Target, a DUF6950 domain-containing protein from Rhodobacterales: MTRKTLGWQNRLTAYLAASATAPFRPGTLDCATFAAGAVEAMTGVDLAAEWRGRYRTLEAGRAMLAEAGFADQVDLVASLLTEVPPSMAHAGDVAVVEEGETVGLGIVQGEMIYVVTPAAGFGLVPRDRMVRAFSV

Starting nanobody (VHH): EVQLVESGGGVVQPGGSLRLSCAASGFSIIFAKLYWYRQAAGIERELIASIFPFGITNYVDSVKGRFTISRDNSENTMYLQMNSLRAEDTGLYYCAAEEFRLSGNEFYWGQGTLVTVSS

Predicted starting complex, target first:
Amino acid sequence: MTRKTLGWQNRLTAYLAASATAPFRPGTLDCATFAAGAVEAMTGVDLAAEWRGRYRTLEAGRAMLAEAGFADQVDLVASLLTEVPPSMAHAGDVAVVEEGETVGLGIVQGEMIYVVTPAAGFGLVPRDRMVRAFSV
Amino acid sequence: EVQLVESGGGVVQPGGSLRLSCAASGFSIIFAKLYWYRQAAGIERELIASIFPFGITNYVDSVKGRFTISRDNSENTMYLQMNSLRAEDTGLYYCAAEEFRLSGNEFYWGQGTLVTVSS
């Protein structure tokens, strides 16, 4: 199964730094592919391999998820990774974050969660915005 | 309620120094992109320095090497150290913050602090 490999912390840090300067782009760097890229940096396994580069709008990406039987990207993540309580999430784990009605995926790093959204691009939210977590 | 309050402006001789402060309340600056702008009489407000959550700083050429932007997360305060001040540095200095929000970033402005460089 998907496991962190030796040197994963440095690779995750490098991935996050590179993502901070990259433009938001559906299919390349969006909420789901950002999270999948972090997992790949840590483990060598691209959970989004069947989706990456295969769509150019968020609408098309959502259509692909629906055709594959998933309600949204959170449903996809839940099918691939073991869910853990947010209080037990560690560095590199995938987090679901919420602000009001808006939901995003992010990567836990200490007291911060790194996120990418269409409205705001790359950013950080505090850990207390995490509502679900998935172990990597 | 989000507030940004600048302080430290004043009158100074050319070649002098000032340290501006921007105290934030209502949000944590740890998660924000922070900026200093200035506005001289008769011109549009210009960005002069920025500091981002990852420690990335940027300066316009006219202040590079003379001004230093910094932050103190424990005091929730941003600073601008201004050295080797020149007459053209005279203006109203604003701090600004761009707080990350999932639905779109929110941008906050301070009211400004006046810096006058004159002999």

The target site combined a helical patch (T13, L16, A17, A20, T21) with strand residues V97 to E99, T102 and much of M112 to P126. It was largely nonpolar, with acidic side chains at E98 and E99. Numbering ran sequentially along each chain, without an antibody scheme. Every structure and binding outcome here was computed, and none was measured.

## Round 1

F31->M + F54->V + F100->L + R101->Y made the nanobody less likely to bind, by the model. Each CDR loop lost a phenylalanine, but neither version could be placed reliably on the target, so contacts offered no explanation. The starting design remained the incumbent.

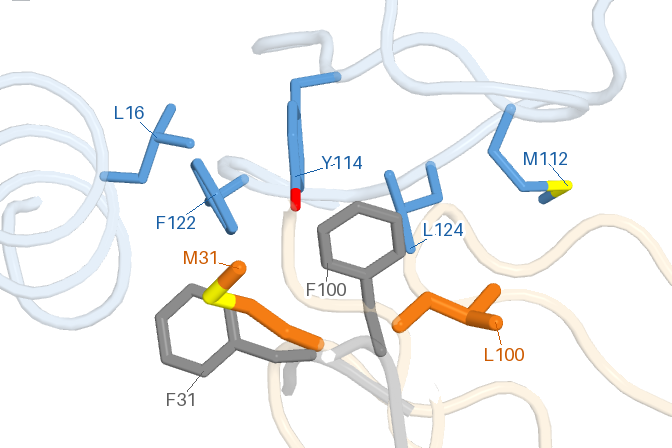
F100->L and F31->M, with the old binder overlaid on the new pose, showing old side chains in gray, new ones in orange and target L16, M112, Y114, F122 and L124 in blue. In every panel, a dashed line is a polar contact in that particular model; the description keeps to bonds found in a majority of the models.

## Round 2

With K33->R + F52->W + P53->T + S103->T, the model rated binding far more likely, and this variant became the incumbent. A defined pose emerged. In CDR2, W52 lay against target F122, G123 and L124, and T53 also met L124. CDR3's T103 rested on target T102, while CDR1's R33 only grazed the target. The broad indole of W52 plausibly suited this nonpolar strand, though no substitution was isolated.

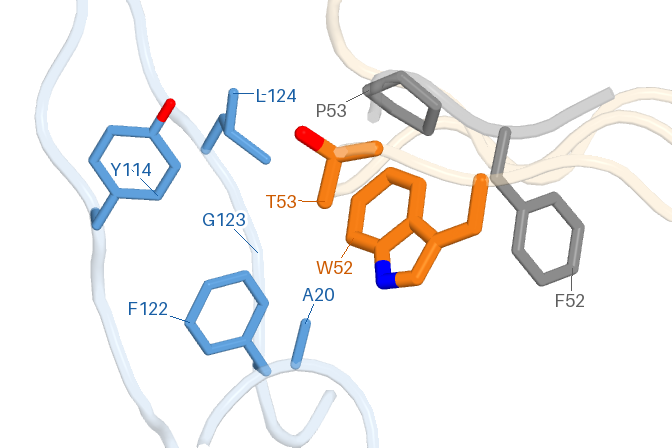
F52->W and P53->T beside target A20, Y114, F122, G123 and L124.

## Round 3

R33->Y + T53->N left the design far less likely to bind, by the model. Y33 gained a hydrogen bond to the backbone of target F122, N53 still met target L124, and binder L102 reached target V115. However, binder I56 and T103 lost their packing on target T21 and T102, respectively, which may have outweighed those gains.

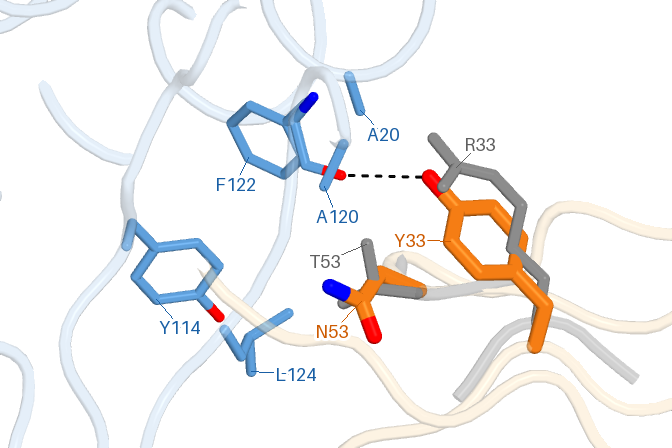
T53->N and R33->Y near target A20, Y114, A120, F122 and L124.

## Round 4

The model judged F31->L + T53->Q + R101->G + L102->Y far less likely to bind, and gave no dependable pose. In the incumbent, CDR3's L102 had fitted against target V97, E98, E99 and T102, with a backbone hydrogen bond to E99. Tyrosine may have been too bulky there, and the neighboring glycine may have loosened the loop.

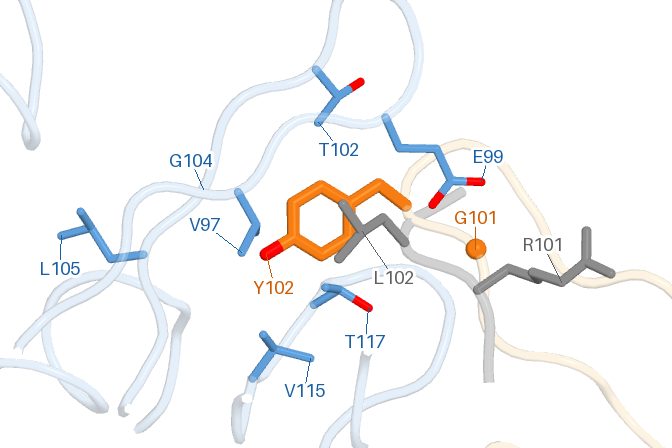
L102->Y and R101->G with target V97, E99, T102 and V115.

## Round 5

After I30->L + F31->I + R33->K + F100->H, binding was predicted to be much less likely. L30 settled onto target M112, but K33 lacked arginine's light contacts. Both phenylalanines had touched target V125, and neither replacement did. CDR3's H100 also lost target F122. A smaller side chain at 31 and a more polar ring at 100 probably covered the hydrophobic strand less well.

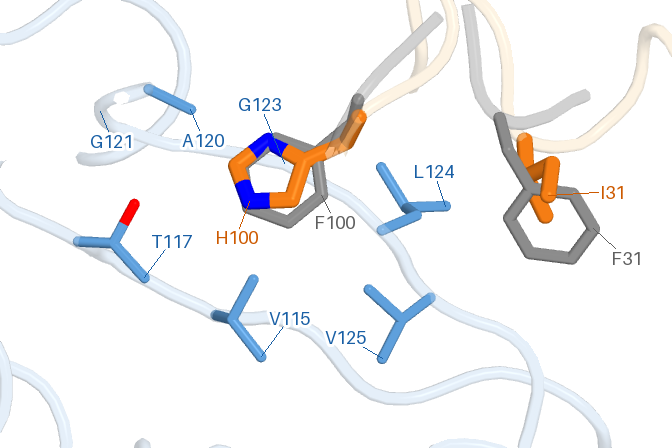
F100->H and F31->I with target V115, A120, G123, L124 and V125.

## Round 6

W52->P + T103->S sharply lowered the modelled likelihood of binding. Proline kept none of tryptophan's packing on target F122, G123 and L124, and S103 only skimmed the surface. Elsewhere in CDR2, F54 left target L16 and A17 for L124, and I56 left target T21. This suggested that W52 also helped hold its loop against the helix.

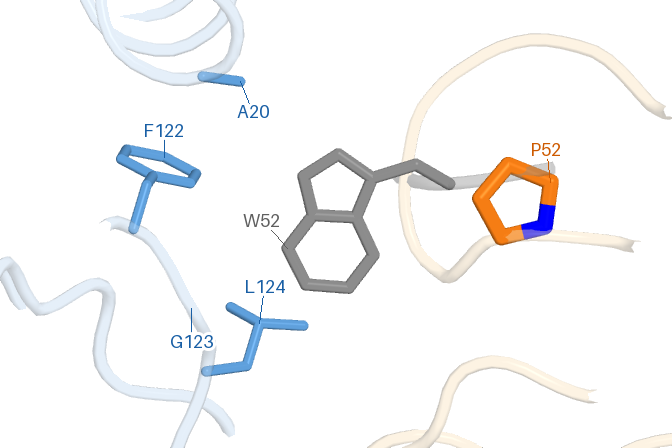
W52->P beside target A20, F122, G123 and L124.

## Round 7

R33->K + W52->P + T53->P + T103->S was far less likely to bind, by the model, and had no clear placement. This was the starting sequence except for proline at 52. Losing the indole and constraining CDR2 with consecutive prolines could both have spoiled the fit around target L124.

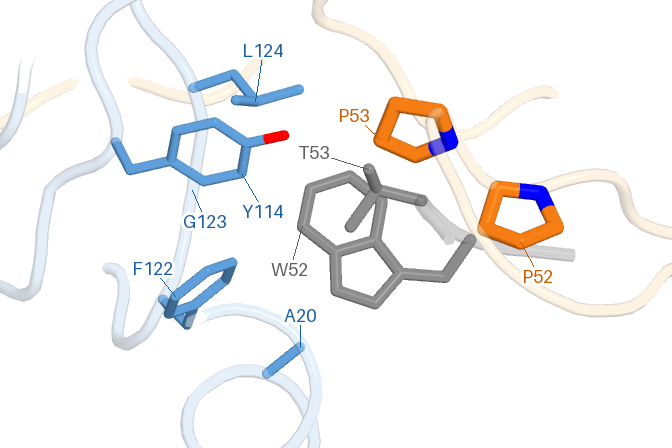
W52->P and T53->P near target A20, Y114, F122, G123 and L124.

## Round 8

For W52->S + F54->Y + R101->Y + L102->D, the predicted chance of binding fell steeply, and the pose became uncertain. Serine offered little to replace tryptophan's nonpolar surface. Aspartate put a negative charge where leucine had lain beside target E98 and E99, possibly causing repulsion. The effects of the two tyrosines could not be separated out.

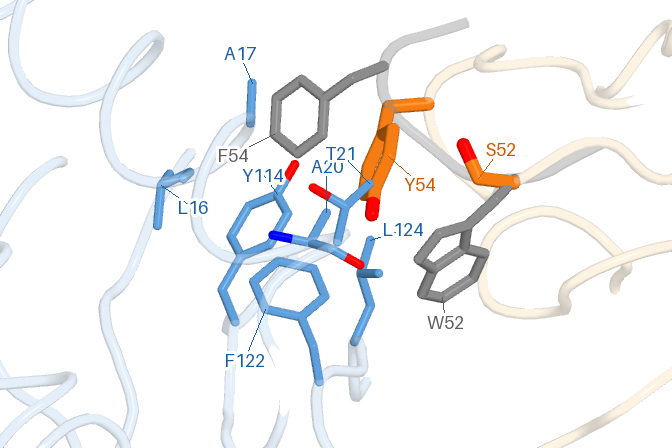
F54->Y and W52->S, overlaid on the earlier design's pose, with target L16, A17, A20, Y114, F122 and L124.

## Round 9

I30->V + F31->L + T53->V + F100->N gave a variant that the model found much less likely to bind and could not place reliably. Binder F31 had covered target M112 and L124 to P126, while F100 had covered target V115, A120, F122, G123 and V125. Losing both rings, one to a small polar amide, was a plausible cause.

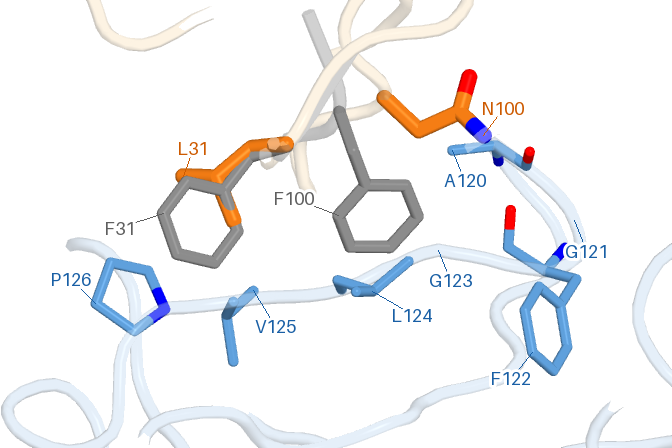
F100->N and F31->L, overlaid on the earlier design's pose, along target A120 to P126.

## Round 10

Binding became far less likely, by the model, with F31->D + W52->M. No trustworthy pose remained. Both original aromatics had met target L124. Aspartate would be costly to bury on that nonpolar patch, and flexible methionine may have been a poor substitute for a flat indole.

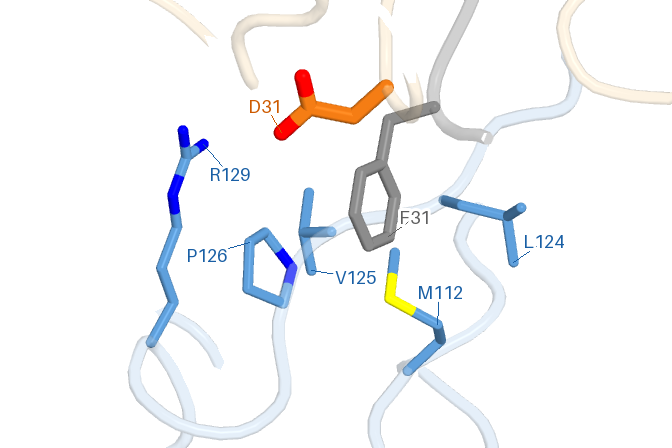
F31->D near target M112, L124, V125, P126 and R129.

## Round 11

R33->Y + R101->Y came out far less likely to bind in the prediction, with no settled pose. The arginines had made only glancing contacts, R33 with target A20 and F122, and R101 with target E99 and A120, so packing did not explain the drop. Lost attraction between R101 and acidic E99 was one possibility.

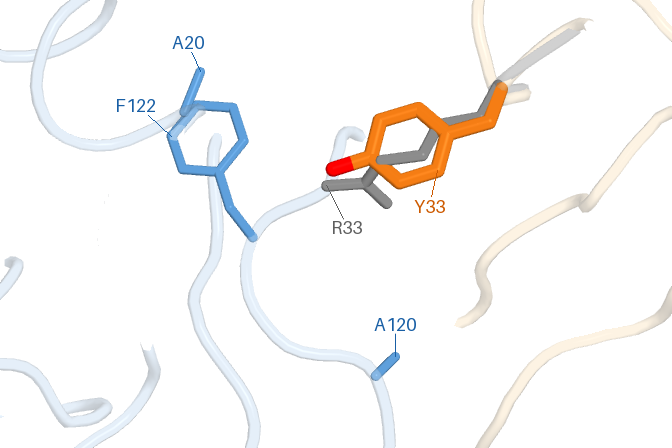
R33->Y, overlaid on the earlier design's pose, with target A20, A120 and F122.

## Round 12

The model rated F31->E + F100->Y + L102->I + N105->T far less likely to bind, leaving its placement unresolved. Glutamate brought charge to a position that had faced target M112 and L124. The added hydroxyl at 100 and altered branching at 102 may also have disturbed CDR3's fit. Binder N105 had only brushed target A120.

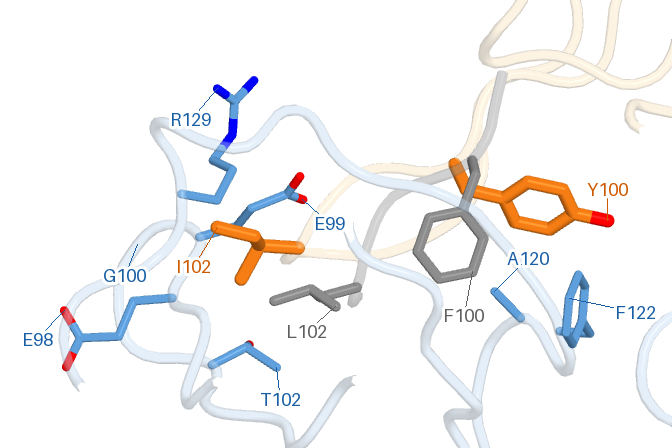
F100->Y and L102->I, overlaid on the earlier design's pose, near target E98, E99, T102, A120 and F122.

## Round 13

W52->F + T53->V + F54->L + F100->P made binding much less likely, by the model, and yielded no reliable complex. Three aromatic side chains shrank together, including F54, which had lain against target L16, A17, Y114 and F122. The replacements were all nonpolar, suggesting that size and shape mattered beyond hydrophobicity. Proline may also have distorted CDR3.

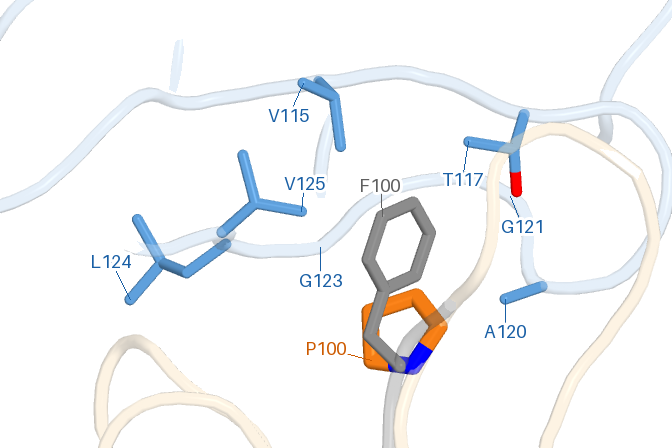
F100->P beside target V115, T117, A120, G123, L124 and V125.

## Round 14

F31->Y + G55->D was more likely to bind, by the model, and replaced the incumbent from round 2. Y31 preserved the ring's contacts with target M112, L124, V125 and P126. In CDR2, D55 made no consistent target contact, just as glycine had made none. Binder I30 now packed against target M112, and W52 gained a hydrogen bond to the backbone of target A20. Either substitution might have adjusted how the loops sat.

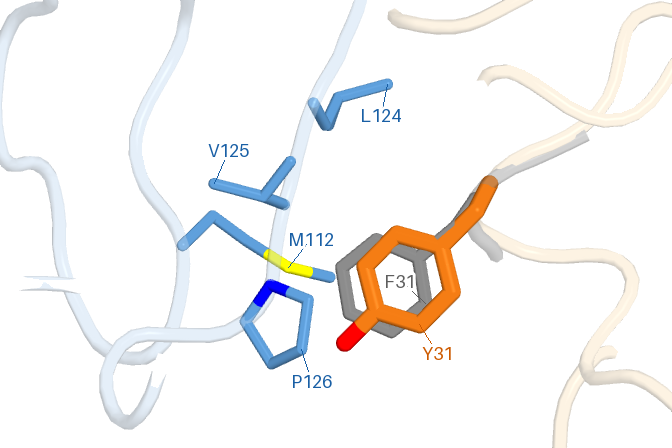
F31->Y with target M112, L124, V125 and P126.

## Round 15

Against the new incumbent, Y31->R + F54->I + I56->L + N105->Q was predicted to be far less likely to bind, and lacked a credible pose. Arginine replaced a ring with a charged side chain at the target's nonpolar strand. Binder F54 had met target T13, L16, A17 and Y114, and I56 had met target T21, so reshaping both may have loosened contact with the helix.

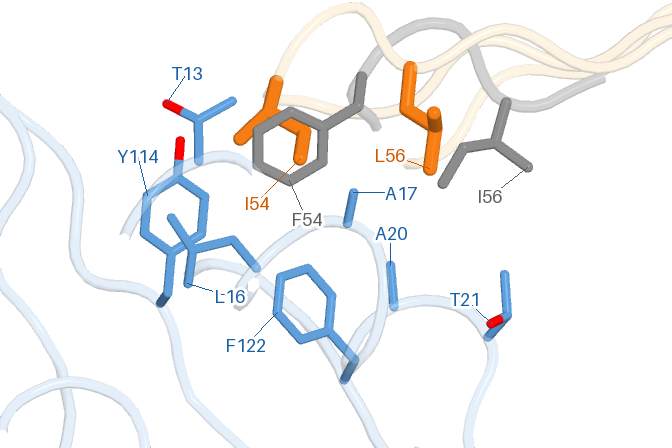
F54->I and I56->L near target T13, L16, A17, T21 and Y114.

## Final design and target preferences

The best design came from round 14 and carried F31->Y + K33->R + F52->W + P53->T + G55->D + S103->T. By the model, it was far more likely to bind than the start, although confidence in its interface was moderate.

Final sequence: EVQLVESGGGVVQPGGSLRLSCAASGFSIIYARLYWYRQAAGIERELIASIWTFDITNYVDSVKGRFTISRDNSENTMYLQMNSLRAEDTGLYYCAAEEFRLTGNEFYWGQGTLVTVSS

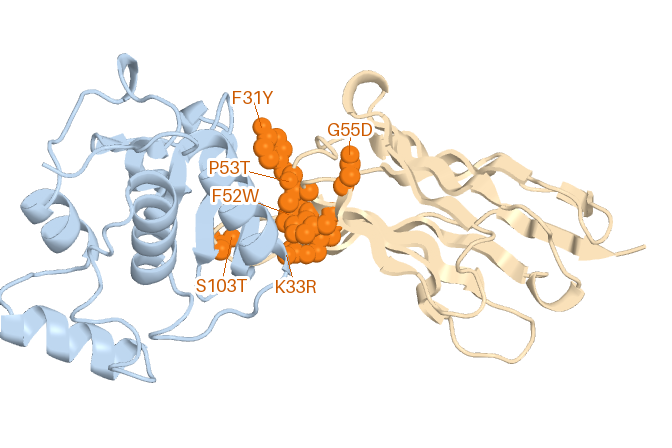
The whole final complex, with the target in pale blue, the binder in pale orange and side chains differing from the start as orange spheres.

The predictions favored large aromatics from all three binder loops around the target's F122 to P126 strand: tyrosine or phenylalanine at 31, tryptophan at 52 and phenylalanine at 100. Beside them, binder I30 met target M112 and T53 met target L124. They also favored keeping F54 and I56 against the target helix, leucine at 102 against the target's V97 to E99 segment, with its backbone hydrogen bond, and R101 beside target E99.

Variants fared poorly when they put charge or a smaller side chain at 31, shrank 52, 54 or 100, replaced R33 or L102, or introduced proline into the contacting loops. Because substitutions always came in groups, each preference remained an inference from combined changes.